# A helical minibinder against a SnoaL-like domain-containing protein

The starting design was a 79-residue minibinder that set three helices and a loop against a largely helical patch of a SnoaL-like domain-containing protein.

Target sequence: MSDEQQSQDHIALITRFYEAFSRLDAEAMSACYSDDVLFSDPVFGELRGREAGDMWRMLTARAKDFSVRFDNVRADGRSGAAHWVATYLFSQTGRTVVNDIQARFVFRDGKICEHHDSFDLWRWSRQALGAKGLLLGWTPVVQNAIRTQAHKGLKAYRRNA

Starting design: NLQSDEEWEEIKSAVKELVELRRKASAKMHKKQGGPPPSEEDIKEVAETLLEEAKKMSFEEARKLLEKLYKIYEKYLNA

In silico complex, binder last:
Amino acid sequence: MSDEQQSQDHIALITRFYEAFSRLDAEAMSACYSDDVLFSDPVFGELRGREAGDMWRMLTARAKDFSVRFDNVRADGRSGAAHWVATYLFSQTGRTVVNDIQARFVFRDGKICEHHDSFDLWRWSRQALGAKGLLLGWTPVVQNAIRTQAHKGLKAYRRNA
Amino acid sequence: NLQSDEEWEEIKSAVKELVELRRKASAKMHKKQGGPPPSEEDIKEVAETLLEEAKKMSFEEARKLLEKLYKIYEKYLNA
Repeated sequence: MSDEQQSQDHIALITRFYEAFSRLDAEAMSACYSDDVLFSDPVFGELRGREAGDMWRMLTARAKDFSVRFDNVRADGRSGAAHWVATYLFSQTGRTVVNDIQARFVFRDGKICEHHDSFDLWRWSRQALGAKGLLLGWTPVVQNAIRTQAHKGLKAYRRNA
Repeated sequence: NLQSDEEWEEIKSAVKELVELRRKASAKMHKKQGGPPPSEEDIKEVAETLLEEAKKMSFEEARKLLEKLYKIYEKYLNA
């Protein structure tokens, strides 16, 4: 397969992932992943295999006023990247979050085998938690509490799925 | 309206001190974690938010909040 064809296929794969996300179609999102995928972000840390797909199933099931925009999709035969922005209602506080995310991908056998999201957790917490997030969301105590709550929620979701 | 003029001046003075402490503590933590330090706009927003929140509470409530935040920020400055 030519280098150009691999790049086009991988760009199409990333595009398919975010188009599925815009439809809240977690099964189509998960179908872009290899069975042994490694996912990471600032909140959930590292998730492997089915854990990653289950996170997307949980998030899409809970989504309120959700939209996604993505651009700057690029890839070669091994790796890729995209910029994406999630807009949604954070139900715990009723506040709107606009989360600006840089994604990086690694590919194997026509699937995403690594997916790493980067974003600023303090800037997320400023939006999601209001004044508390602005004043304290930069601290390790609050950031670890956000991470602990997220892991607890995913664990509970996976037990009941 | 929940504080006297004298109490309000004391709150404003305490917020000024707390914001300077926040500036230093935030910058130190961003150096350790990487990434840019907080902008002047970020620091201004912290000050404005503290004053807005303090207006909604009694003097004693505002004083306790500011003391609690001061101790938290001081901890991370000295970490």

Structures and binding effects alike were evaluated in silico, not measured. Below, residues numbered 120 or higher belong to the target, and all others to the binder.

On helix 1, Arg22, Ala25 and Met29 lay against the target's Trp138. Helix 2 brought Asp42 and Glu45 to target arginines, and Val46, Thr49 and Leu50 to target leucines. Helix 3 covered Leu136 with Leu69 and Ile72, and met Trp138 with Tyr73 and Tyr76.

## Helix 1 and the target's tryptophans

The first mutant, p.Met29Ala, was expected to bind more weakly than the start, which remained the incumbent, or best design so far. Methionine had rested against Trp138 and Pro140, whereas alanine could not be placed reliably. A lone methyl group probably fell short of those rings.

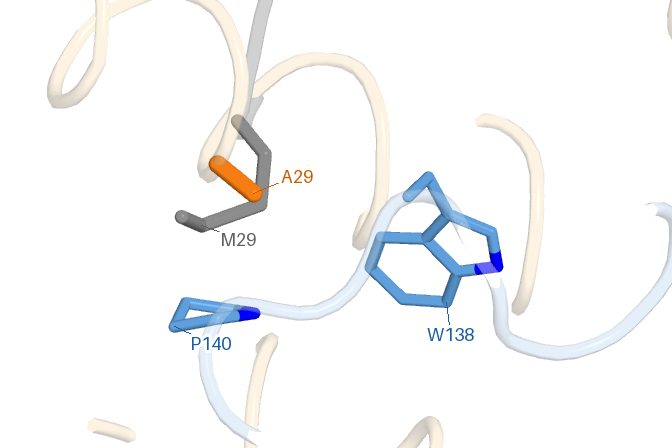
The p.Met29Ala edit beside Trp138 and Pro140, with the old side chain gray, the new one orange and target residues blue. Only one of the repeated predictions is pictured each time, with dashes for its possible hydrogen bonds; only those that persist from model to model count as bonds in the text.

With p.His30Arg in place, predicted binding was far better. Histidine had made no consistent contact, but the longer, positively charged arginine formed a salt bridge with Asp120 and lay against Trp122. The binder's Gln33 also gained a hydrogen bond to the Trp138 backbone. This mutant became the incumbent.

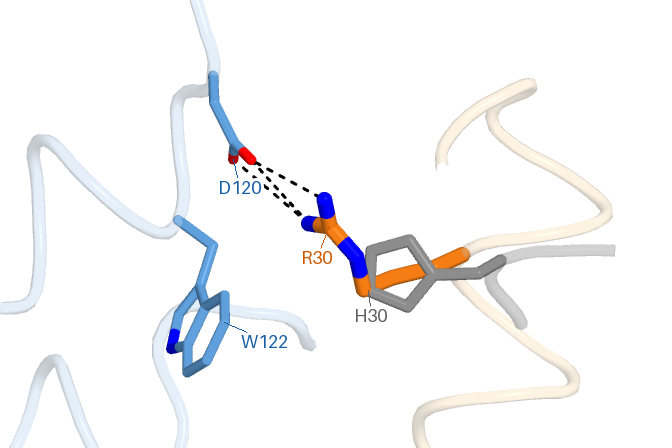
The p.His30Arg edit with target Asp120 and Trp122.

## Helix 3, from target Leu135 to Pro140

The computed verdict on p.Tyr76His was a large loss. Tyrosine had spanned Trp138, Thr139 and Pro140, while histidine's position was uncertain. Its smaller, more polar ring may have covered that surface poorly.

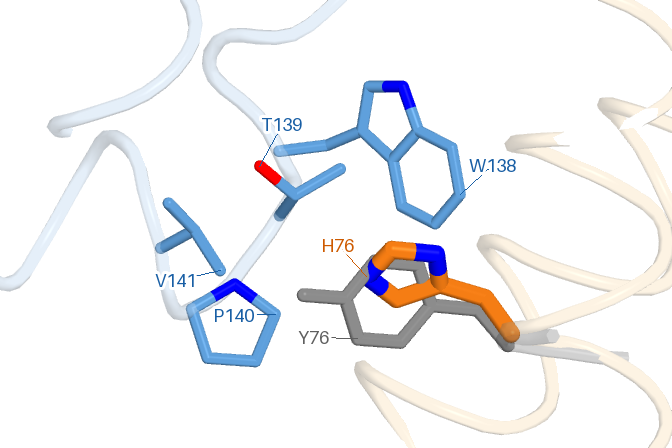
The p.Tyr76His edit with target Trp138, Thr139, Pro140 and Val141.

For p.Leu69Ile, expected binding was on par with the incumbent's, so leucine stayed. Contact with Leu136 gave way to a slight brush with Leu135, which the binder's Tyr73 now also leaned against. These small hydrophobic changes may have cancelled out.

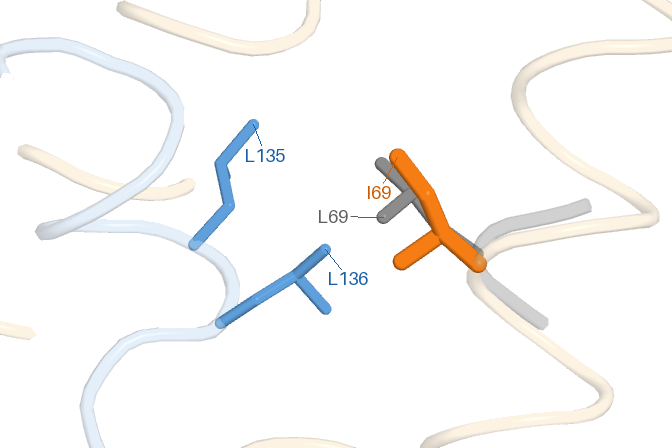
The p.Leu69Ile edit near target Leu135 and Leu136.

Carrying p.Tyr76Lys, the binder was predicted to bind far worse. Lysine had no well-defined position, and a flexible, charged chain was probably a poor replacement for a ring lying against Trp138 and Pro140.

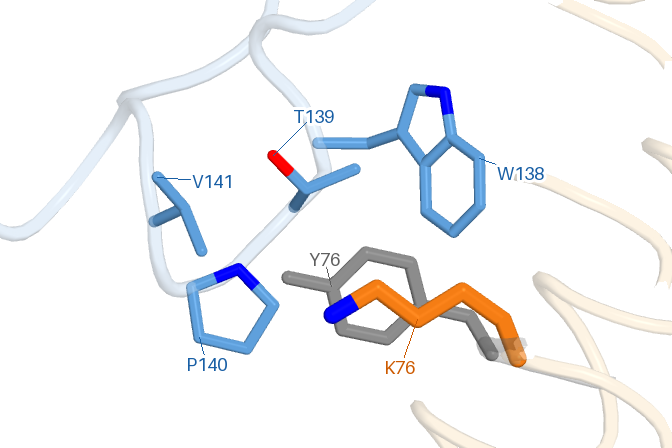
The p.Tyr76Lys edit beside target Trp138 through Val141.

For p.Tyr76Phe, the modelled result was a large loss. Phenylalanine kept the ring that had met Trp138, Thr139 and Pro140, yet could not be located with confidence. That suggested a role for the hydroxyl, although tyrosine's contacts did not reveal one.

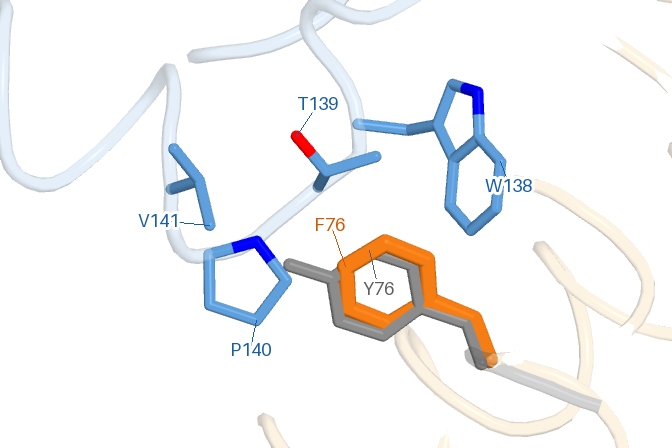
The p.Tyr76Phe edit beside target Trp138 through Val141.

## Around target Trp138 and Trp122

The p.Met29Tyr mutant was expected to bind much more weakly than the incumbent. Tyrosine preserved the contacts with Trp138 and Pro140, and Arg22 gained one with Trp122, but Gln33 lost its hydrogen bond to the Trp138 backbone. The rigid ring may have disturbed a fit that flexible methionine allowed.

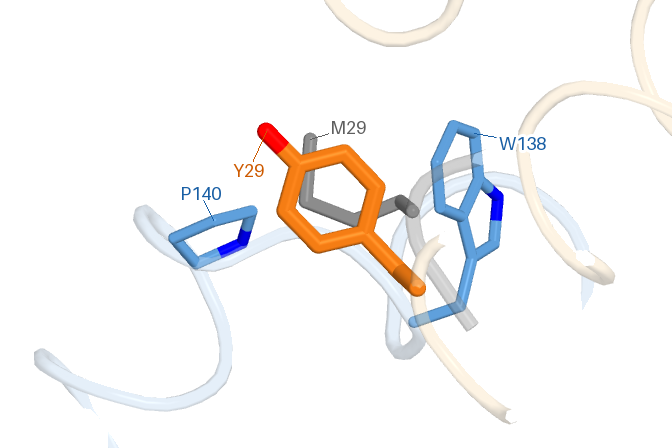
The p.Met29Tyr edit with target Trp138 and Pro140.

With p.Asp42Ala in helix 2, predicted binding was far worse. Aspartate had touched Trp122 and formed a salt bridge with Arg123 in the incumbent. Alanine's placement was unresolved, and the missing negative charge was a likely cause of the drop.

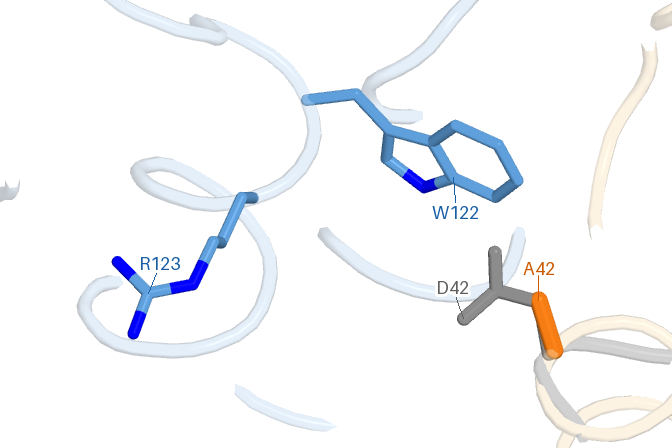
The p.Asp42Ala edit with target Trp122 and Arg123.

The prediction for p.Ser26Arg was a large loss. This small helix 1 serine had nestled against Trp138, whereas arginine took no dependable position. There may have been too little room for it.

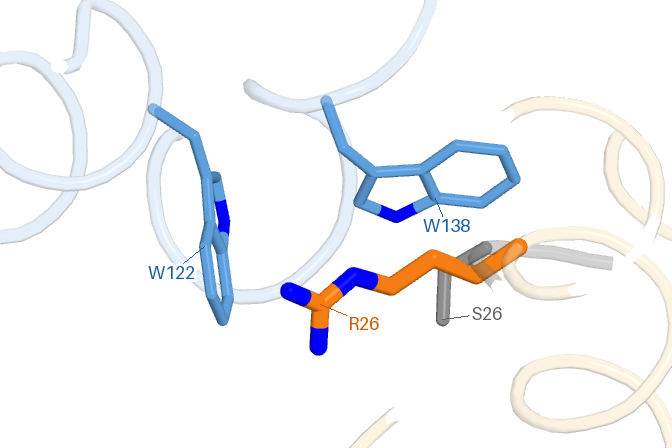
The p.Ser26Arg edit near target Trp122 and Trp138.

For p.Tyr76Met, binding was expected to be far weaker than the incumbent's. No clear arrangement replaced tyrosine's contacts along Trp138, Thr139 and Pro140, suggesting that hydrophobicity alone was insufficient there.

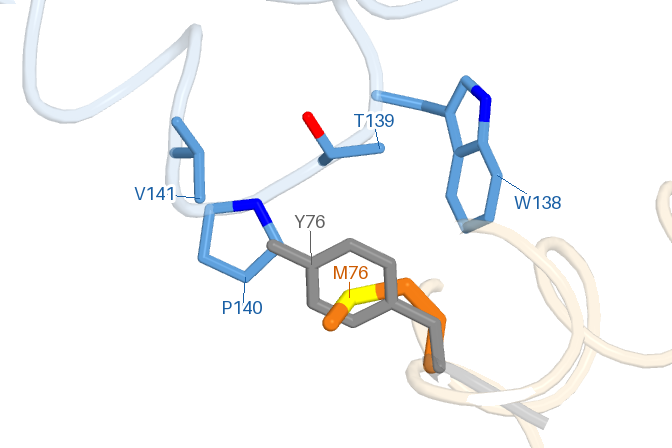
The p.Tyr76Met edit beside target Trp138 through Val141.

## Helix 2 and the neighbouring loop

With p.Val46Ile, the binder was predicted to bind about as well as the incumbent, and valine was retained. Both side chains sat against Leu134, so the extra carbon apparently fitted without adding anything useful.

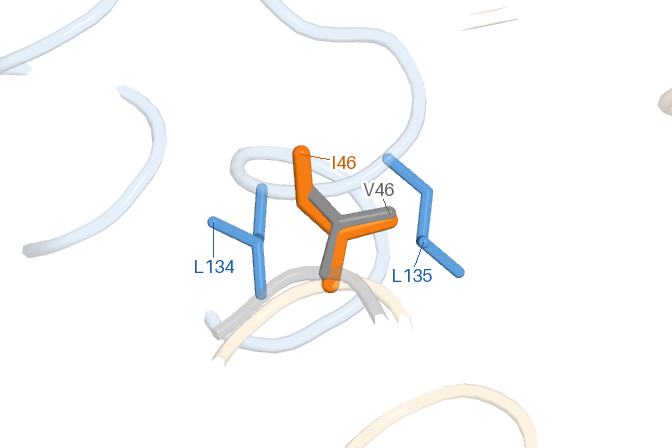
The p.Val46Ile edit near target Leu134 and Leu135.

The computed verdict on p.Gly35Asn was a large gain, and the edit joined Arg30 in the incumbent. The loop glycine had lacked a stable target contact, and asparagine only grazed Asp120. So light a touch did not explain the gain, though replacing flexible glycine may have steadied the loop.

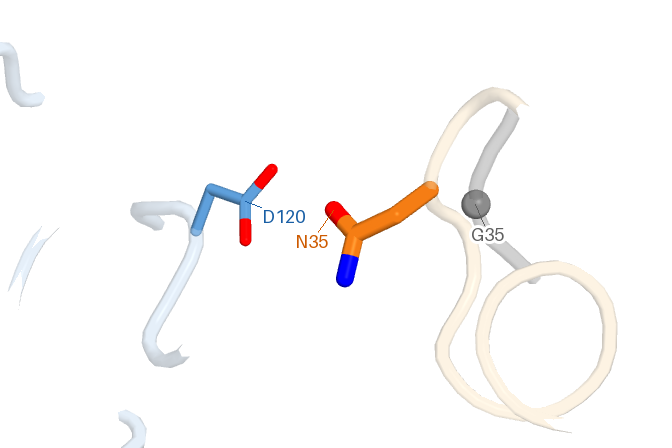
The p.Gly35Asn edit near target Asp120.

The p.Asn35Arg mutant was expected to bind far more weakly than this new incumbent. Asparagine's glancing contact with Asp120 gave way to an uncertain placement, despite arginine's complementary charge. Perhaps the loop's shape mattered more than charge pairing.

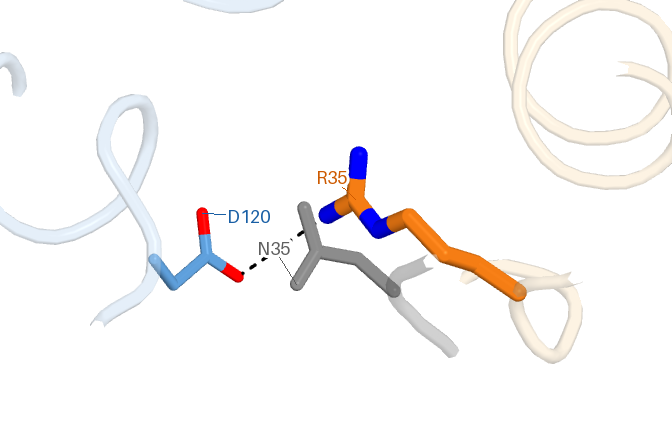
The p.Asn35Arg edit near target Asp120.

With p.Asp42Glu in place, predicted binding was worse. Glutamate still touched Trp122 but lacked aspartate's salt bridges to Arg123 and Arg126, and Arg22 lost its hydrogen bond to the Leu135 backbone. One extra methylene apparently put the same charge out of register.

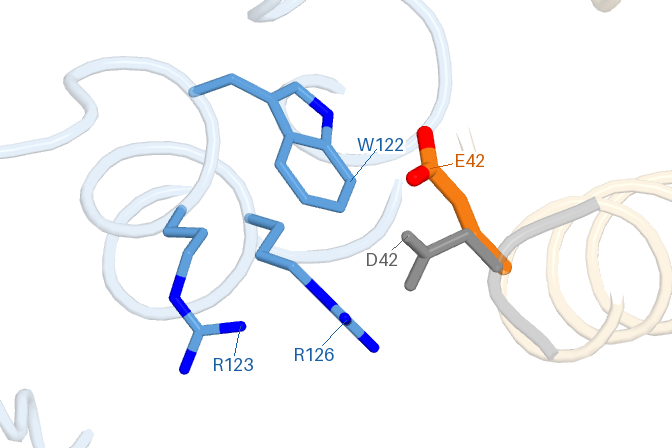
The p.Asp42Glu edit with target Trp122, Arg123 and Arg126.

## Helices 1 and 3 along the target backbone

For p.Gln33Arg, the modelled result was a large loss. Glutamine had hydrogen-bonded to Gln143 and the Trp138 backbone. Arginine made neither bond and brought its positive charge close to Arg147, so repulsion probably compounded the damage.

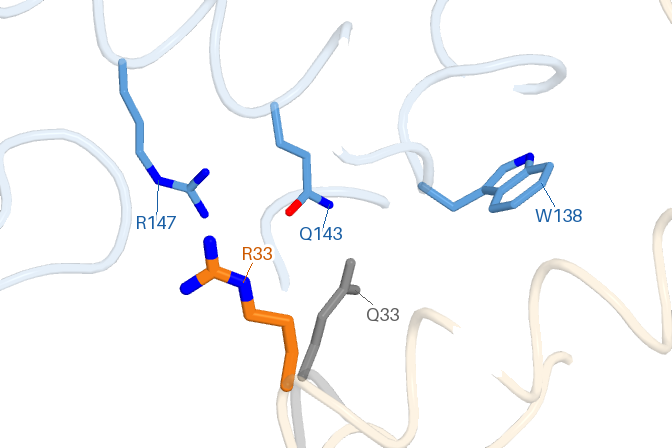
The p.Gln33Arg edit with target Trp138, Gln143 and Arg147.

Expected binding for p.Tyr76Arg fell far below the incumbent's. Arginine found no definite seat where tyrosine had covered Trp138, Thr139 and Pro140. As with lysine, a long cation seemed ill suited to this mostly nonpolar patch.

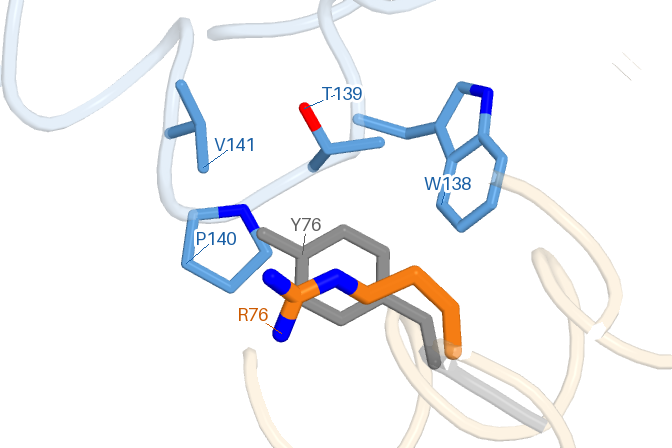
The p.Tyr76Arg edit beside target Trp138 through Val141.

Carrying p.Tyr73Arg, the binder was predicted to bind far worse. Tyrosine had hydrogen-bonded to the Leu135 backbone and pressed against Trp138, while arginine merely skimmed that tryptophan. Elsewhere, Pro38 gained contact with Trp122 and Arg30 no longer sat near the like-charged Arg123, but these changes evidently did not compensate.

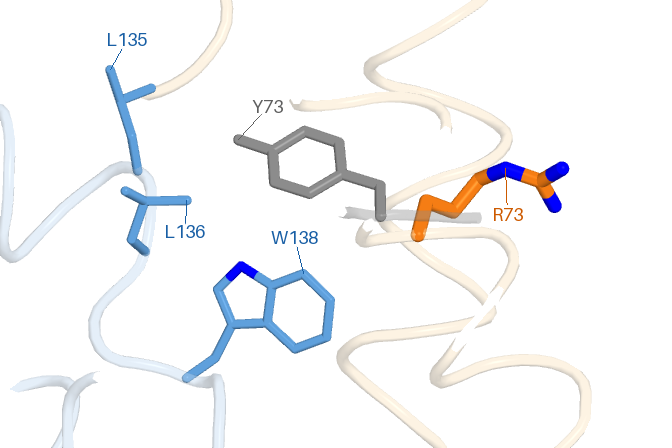
The p.Tyr73Arg edit with target Leu135, Leu136 and Trp138.

The prediction for p.Arg22Phe was a gain, making this mutant the incumbent. Arginine had touched Trp138 and hydrogen-bonded to the backbone at Leu134 and Leu135. Phenylalanine gave up those bonds but met both Trp122 and Trp138, while Pro38 gained contact with Trp122 and Glu53 with Ala131. The added packing plausibly outweighed the lost bonds.

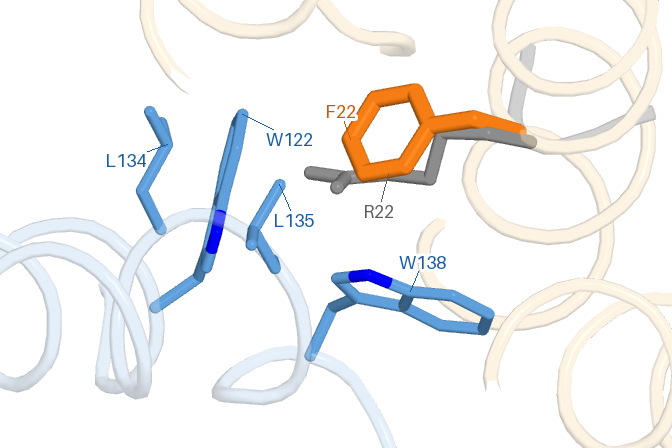
The p.Arg22Phe edit with target Trp122, Leu134, Leu135 and Trp138.

For p.Tyr76Ile, expected binding was level with the incumbent's, and tyrosine stayed. Isoleucine kept contact with Trp138 and Thr139 but not Pro140, so neither ring nor hydroxyl appeared essential here. Its branched shape may have suited the site, or Phe22, absent from the earlier mutants at this position, may have made the interface more forgiving.

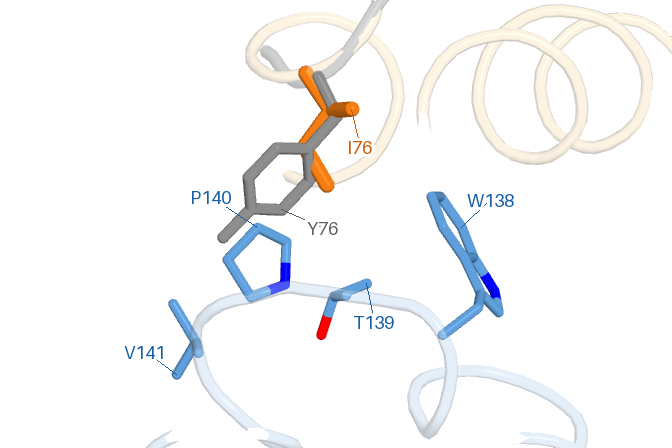
The p.Tyr76Ile edit beside target Trp138 through Val141.

## The whole interface

The best design in the series combined p.His30Arg, p.Gly35Asn and p.Arg22Phe. Its interface was modelled with confidence, and its predicted binding was far better than the start's.

Final design: NLQSDEEWEEIKSAVKELVELFRKASAKMRKKQGNPPPSEEDIKEVAETLLEEAKKMSFEEARKLLEKLYKIYEKYLNA

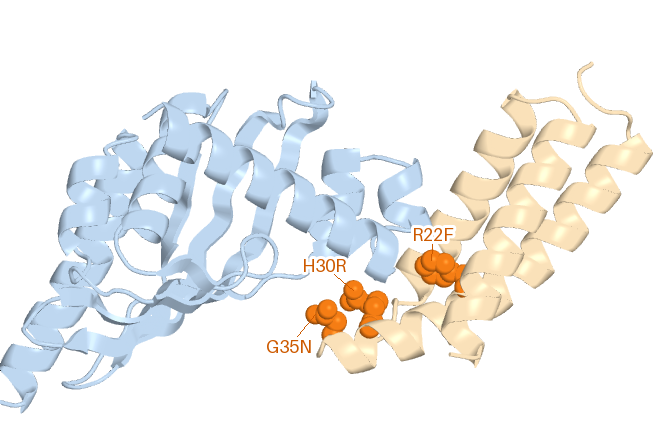
The final complex, with the target pale blue, the binder pale orange and side chains that differ from the start as orange spheres.

The predictions favored a binder that surrounded the target's Trp138 and also engaged Trp122. That meant phenylalanine at 22, a small residue at 26, flexible methionine at 29 and tyrosines at 73 and 76, with isoleucine the only tested substitute to hold level at 76. Beside the target's leucines, positions 46 and 69 accepted isoleucine without benefit.

Around this core, they favored well-placed polar groups: Arg30 paired with Asp120, Asp42 with Arg123 and Arg126, Gln33 bonded to Gln143 and the Trp138 backbone, and asparagine at loop position 35. They argued against alanine or tyrosine at 29, against removing or lengthening the acid at 42, against histidine, lysine, phenylalanine or methionine at 76, and against arginine at 26, 33, 35, 73 or 76.